# Side-chain swaps in a minibinder against a Mycolicibacterium anti-sigma-factor antagonist

The binder covers a largely nonpolar stretch of β-strands on the anti-sigma-factor antagonist of Mycolicibacterium, along with nearby loops and the target's C-terminal tail.

Target sequence: MHNLTLPQSRRNSASNITECEMAAYCTKWLAPSSAVLSVFGEIDAANWREFSDYVYLHLPHVRELVLDLTGVEFFGTAAFSAVHDVSTRAADEGIDWTVVPSRAVSRLLRICDPDAVLPIEESVASALLRLQRDPSDLLQIVAKAR

Starting binder, 74 residues: SKKKKTDYINISKPGGDKYELKIDATLEGNTLTLNVEIYKNGKFKKTVDETKEVENGQYEFTFDELKEYVRLVQ

In silico complex, binder last:
Amino acid sequence: MHNLTLPQSRRNSASNITECEMAAYCTKWLAPSSAVLSVFGEIDAANWREFSDYVYLHLPHVRELVLDLTGVEFFGTAAFSAVHDVSTRAADEGIDWTVVPSRAVSRLLRICDPDAVLPIEESVASALLRLQRDPSDLLQIVAKAR
Amino acid sequence: SKKKKTDYINISKPGGDKYELKIDATLEGNTLTLNVEIYKNGKFKKTVDETKEVENGQYEFTFDELKEYVRLVQ
């Protein structure tokens, strides 16, 4: 690879960022317009745009969406703002969606979503059952917080 | 009978390299066989084969395991 875009993004300049934590993203299509997006790791001020962009990439293509955050070990207020923006877009587009939180995500949601307006399911399995999908027929990546 | 599935996991840091894992999973009984192809910035780097025993037809990655795949090709 001799792509010249590397130097500036790799300088770790003084853009208020120390070395950022990684995040991982997995998309499983249940049907042509139904997907499960699984997120792992830490979502904070350093990477919330990447998280947001990943979810937004799918919104034009889904009518049903499960946002699986069970593998998220840290979830900051910037990450909540991103989910809230997705919620607004999902309502505008008529997308039937749910969020499945980890314990870290649940703690933040109690603070940031006091009116409980986000559509929460307790597990990916219950989210799939709500969509009338059989969870036992799927070979799934099961997120596990460390 | 056998179950097969292909999953893709994208892993990144803001402003950093982008990694993709292509995971071909085959489940036979409780034995899960994984063939993991690791791509860095769109280029194939390595294949890892693993076998695991699983419960209820599901397999489990921790985020630490995903980071280890990335370390192999950093």
């Amino acid at each position: 690879m001799h792509n010249l875009t590397l130097p500036q993004s790799r300088r770790n300049s003084a853009s208020n960022i120390t070395e950022c934590e990684m995040a991982a993203y997995c998309t499983k299509w249940l049907a042509p317009s139904s997907a499960v997006l699984s997120v792992f790791g830490e979502i904070d001020a350093a990477n919330w745009r990447e998280f947001s962009d990943y979810v937004y990439l799918h919104l034009p293509h889904v009518r049903e969406l499960v946002l699986d955050l069970t593998g998220v070990e840290f979830f900051g207020t910037a990450a909540f703002s991103a989910v809230h923006d997705v919620s607004t877009r999902a309502a505008d587009e008529g997308i039937d969606w749910t969020v499945v939180p980890s314990r870290a995500v649940s703690r933040l949601l109690r603070i940031c979503d006091p009116d409980a307006v986000l559509p929460i399911e307790e597990s990916v399995a219950s989210a799939l059952l709500r969509l009338q999908r059989d969870p036992s027929d799927l070979l799934q990546i099961v997120a596990k917080a460390r | 009978s056998k179950k097969k599935k292909t999953d893709y996991i994208n892993i990144s840091k803001p402003g950093g390299d982008k990694y993709e894992l292509k995971i071909d999973a085959t489940l036979e009984g409780n034995t899960l066989t994984l063939n993991v192809e690791i791509y860095k910035n769109g280029k194939f780097k390595k294949t890892v084969d693993e076998t695991k025993e699983v419960e209820n037809g599901q397999y489990e990655f921790t985020f630490d395991e995903l980071k280890e795949y990335v370390r192999l090709v950093q």

At the outset, binder N10 and S12 form backbone hydrogen bonds with target Y25 and A23. The binder's helix lies over target M22 and F40, while the loop before it follows the tail from Q140 to K144. Every structure and binding effect here is computed, not measured. Each mutant is compared with the reference, the best design up to that point.

## F63G

This mutant is predicted to bind far worse. F63, in the binder's helix, nestles among target M22, A23, A24, F40 and G41, and with glycine there the binder cannot be placed reliably. Removing the ring probably leaves this hydrophobic patch unfilled.

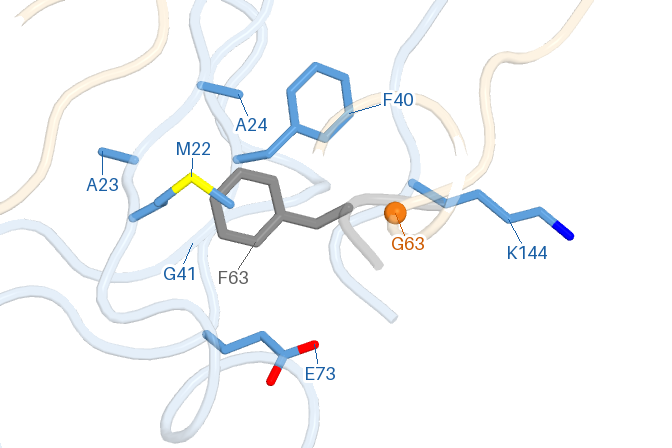
F63G near target M22, A24 and F40, with the old side chain gray, the new residue orange and target residues blue. Throughout, dashed lines are the polar contacts of just the one model drawn; the text goes by what most predictions agree on, which may be fewer bonds.

## K67E

The charge reversal is computed to be unfavorable. Binder K67, one helical turn beyond F63, rests against target M22, while the mutant's placement is uncertain. Lysine's long hydrocarbon stem may suit methionine better than the shorter glutamate does.

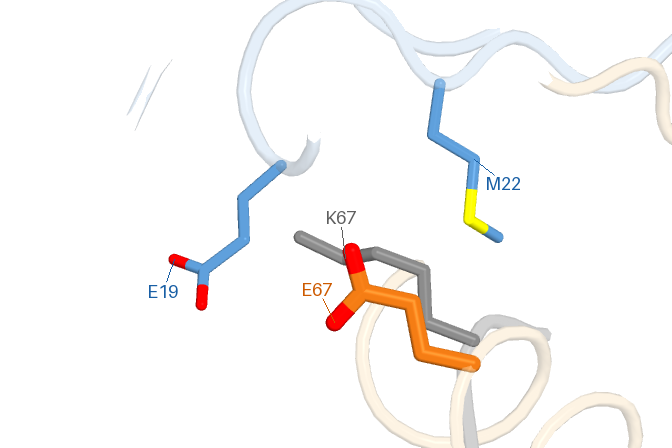
K67E with target E19 and M22.

## K5E, K13T and F63E

Together these swaps give a poorer predicted binder, with no dependable pose. In the reference, binder K5 in the first strand meets target L139, and both loop residue K13 and F63 contact target M22. A carboxylate on the nonpolar patch is a plausible cause, but this mutant cannot separate the swaps.

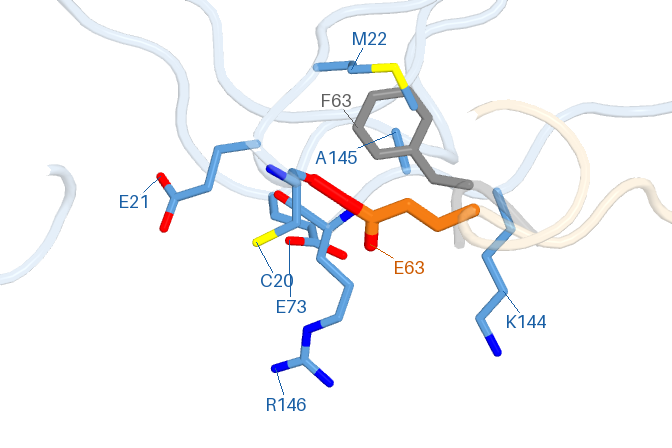
F63E in the triple mutant, with target M22, E73 and K144.

## F63E

Alone, F63E is predicted to bind far worse, and again no trustworthy complex emerges. Glutamate is costly to strip of water, which probably makes it a poor replacement for a ring between target M22 and F40. Why the triple mutant suffers less is not apparent from the contacts.

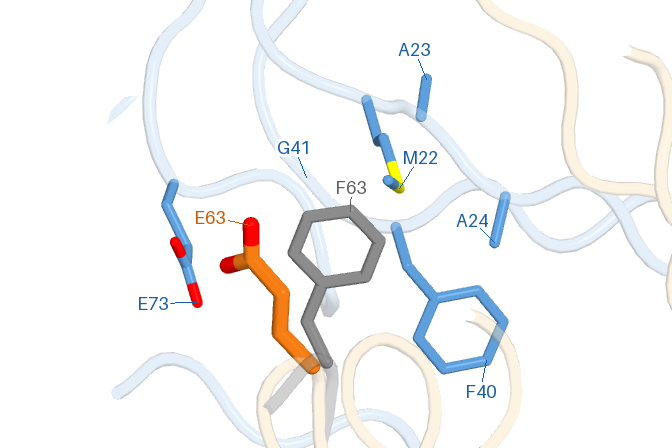
F63E laid onto the reference pose, among target M22, A24, F40 and E73.

## K3Y

K3Y is computed to be favorable and enters the reference. Early in the binder's first strand, K3 hydrogen-bonds to the backbone of target S136 and leans on D137, whereas tyrosine only grazes target L138 and L139. The binder shifts, and its D64 leaves target R146. Such sparse contacts do not explain the gain.

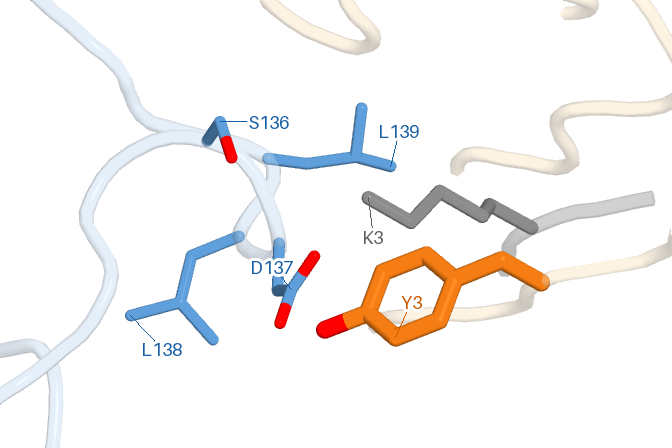
K3Y beside target S136, D137, L138 and L139.

## D7G, L32Q and F63Q

This combination is a far poorer predicted binder, with no reliable placement. It removes the salt bridge from binder D7 to target K28, replaces third-strand L32, which brushes target L139, and puts an amide at position 63. Losing the ring fits the earlier results, though the other swaps may contribute.

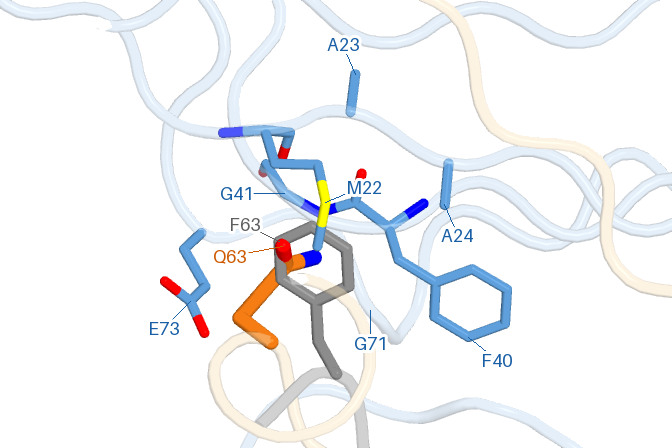
F63Q in the triple mutant, with target M22, A24, F40 and G41.

## Y59P

Proline at this binder loop position is computed to be unfavorable. Y59 only skims target Q140 to V142 in the reference, while P59 contacts target L139 and makes a backbone hydrogen bond with Q140. The binder moves and gains further tail contacts, but its D7 leaves target I141 and its F63 loses target M22 and A23. The added tail contacts apparently cannot compensate for disturbing F63.

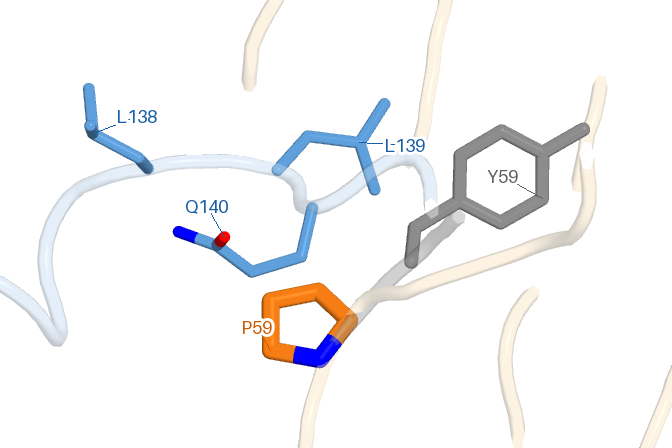
Y59P beside target L138, L139 and Q140.

## E60P

The mutant is predicted to bind better and becomes the reference. Binder E60 lies against target V142 and K144, and proline keeps only the K144 contact. With no contact gained, the benefit may come from proline restricting the loop's backbone just ahead of the helix.

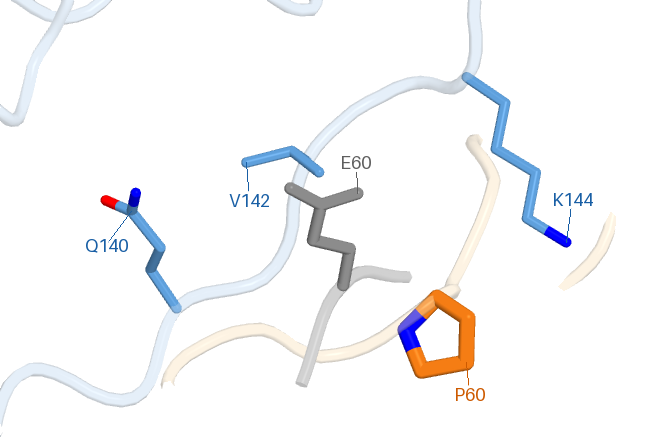
E60P with target Q140, V142 and K144.

## P14Y

P14Y yields a far poorer predicted binder. P14, in the loop after the binder's first strand, touches target N47; tyrosine instead meets target A46 and forms a backbone hydrogen bond with E21. In the altered pose, binder K5, F61 and F63 lose target L139, I141 and A24, respectively, and binder D64 approaches the like-charged target E73. These costs probably outweigh the new contacts.

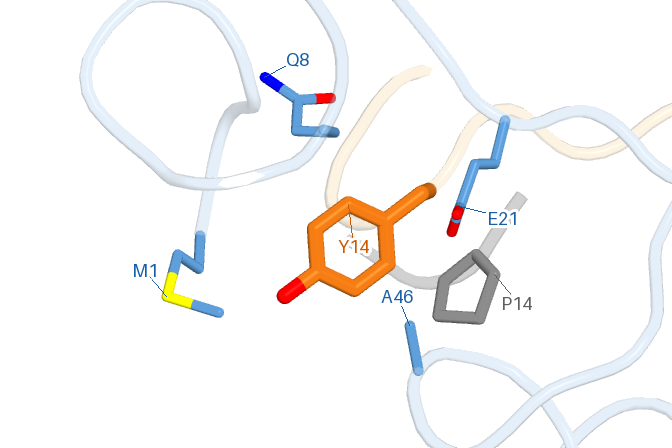
P14Y near target E21 and A46, with the old binder laid onto the new pose.

## Y3K

Restoring lysine is computed to be unfavorable, so Y3 stays. The binder's tyrosine has only a glancing contact with target D137, whereas lysine forms a salt bridge with it and a hydrogen bond to the S136 backbone. The result agrees with K3Y, though the contacts again offer no explanation. Exposed polar pairs often add little because water competes for them.

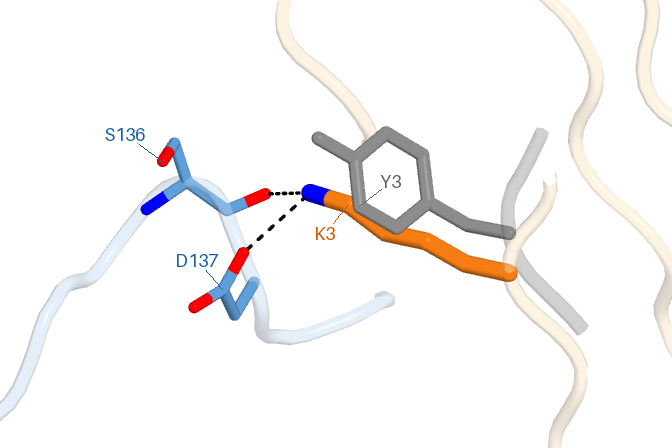
Y3K beside target S136 and D137.

## A25Q

With glutamine here in its second strand, the design is predicted to bind worse. Both side chains make only faint contact with target L139. The pose changes and binder P14 picks up target A46, but nothing in these contacts accounts for the loss.

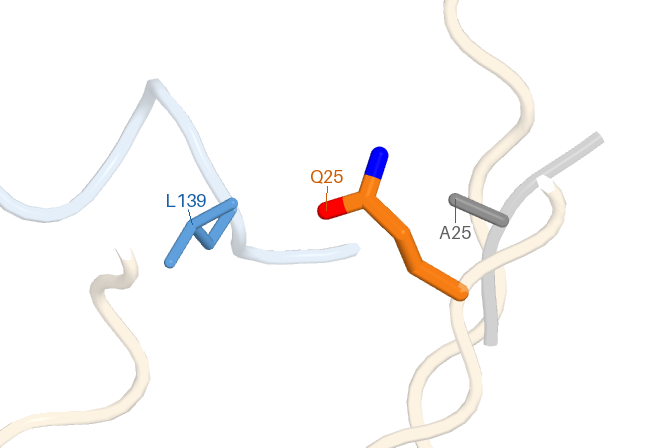
A25Q next to target L139.

## Y8E

This swap is computed to be strongly unfavorable. In the binder's first strand, tyrosine and glutamate alike sit at the fringe of target Y25, C26 and T27. The binder nevertheless shifts, and its K5 loses target L139. Tyrosine favors β-structure more than glutamate does, so it may support the strand that pairs with the target.

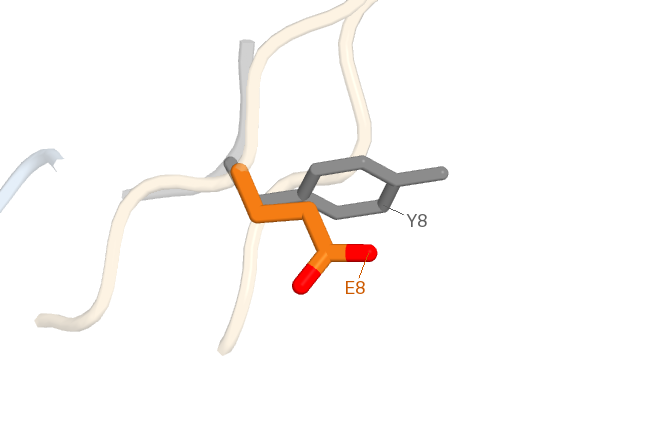
Y8E, with no target residue near enough to be drawn.

## Y8H, P60Y and F63Q

The triple mutant is predicted to bind far worse. On the binder, H8 stays marginal to target Y25 and C26, and Y60 gives up proline's contact with target K144 without finding a steady partner. Q63 only brushes target G41, E42 and E73. As the pose changes, binder I9 and L66 lose target C26 and F40. An emptied hydrophobic patch is a likely contributor, although no swap is isolated.

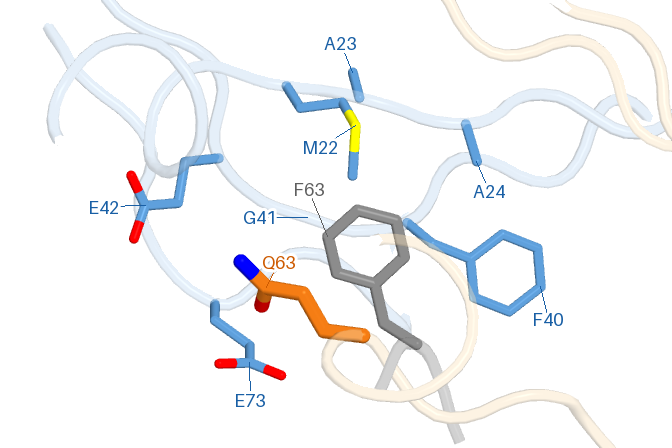
F63Q in this combination, with target F40, G41, E42 and E73.

## K5I, D7Y and P14W

This mutant is a better predicted binder, and all three swaps are carried forward. Binder K5 touches target L139 but sits near the like-charged K28; isoleucine lies against target K28 and I141. Binder Y7 trades aspartate's salt bridge with target K28 for contact with C26. W14 reaches target C20 and E21, where proline meets N47.

The binder resettles, bringing its L27, Q58 and Y59 onto target I141, V124 and C26, respectively, while its F61 and L66 lose target I141 and F40. Relief of charge repulsion and broader nonpolar contact could both help, but the credit belongs to the set.

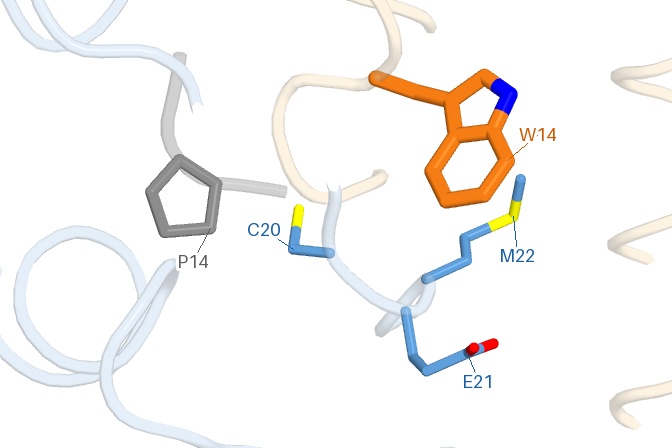
P14W near target C20, E21 and M22, with the old binder laid onto the new pose.

## W14Y

Tyrosine in place of tryptophan is computed to be highly unfavorable. As in P14Y, binder Y14 meets target A46 and forms a backbone hydrogen bond with E21, here replacing tryptophan's packing against C20 and E21. The binder shifts and gains some tail contacts, but its L27 and Q58 leave target I141 and V124, and its Y59 loses a hydrogen bond to target S38. In both backgrounds, tyrosine seems to draw the binder into a less favorable pose.

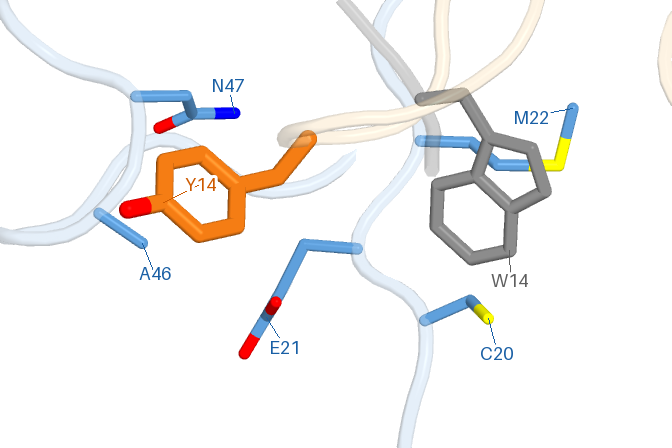
W14Y with target C20, E21, A46 and N47.

## F61L

F61L is predicted to bind far worse. F61, in the loop before the binder's helix, scarcely reaches target F40, whereas leucine settles against it, as does binder L66. The accompanying shift separates binder Q58 from target V124, and binder Y59 from target C26 and S38. Phenylalanine may therefore matter by holding this loop in position.

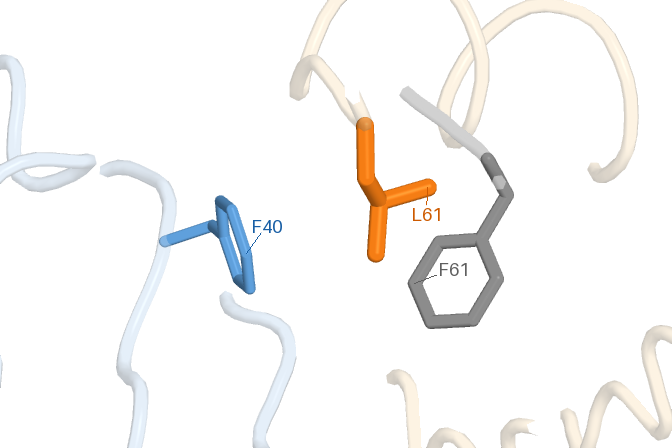
F61L beside target F40.

## The resulting design

The best design carries K3Y, K5I, D7Y, P14W and E60P. It is predicted to bind far better than the start, and its interface is modelled with confidence.

Final sequence: SKYKITYYINISKWGGDKYELKIDATLEGNTLTLNVEIYKNGKFKKTVDETKEVENGQYPFTFDELKEYVRLVQ

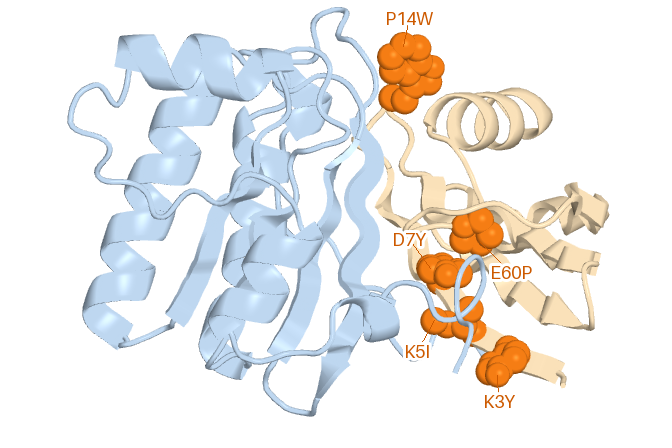
The whole final complex, with the target pale blue, the binder pale orange and the side chains that differ from the start as orange spheres.

## What this target wants from a binder

The predictions favor phenylalanine at binder position 63, seated on target M22, A24, F40 and G41, with K67 alongside on M22. The modelled interface also keeps backbone pairing through binder N10 and S12, flanked by nonpolar I9 and I11. Binder I5, Y7 and W14 are favored as a group, spreading hydrophobic and aromatic contact over target I141, C26 and C20.

Before the binder's helix, the preferred loop has Y59, whose side chain can both cover target C26 and F40 and hydrogen-bond to S38, followed by P60 and F61. Binder Y3, Y8 and A25 outperform the alternatives tried, even when they hardly contact the target.

The predictions disfavor glycine or glutamate at 63, as well as both combinations containing glutamine there. They also argue against glutamate at 8 or 67, tyrosine at 14, proline at 59 and leucine at 61. A new hydrogen bond or salt bridge is a poor guide to predicted binding on this surface, so each swap is best judged by what happens across the whole interface.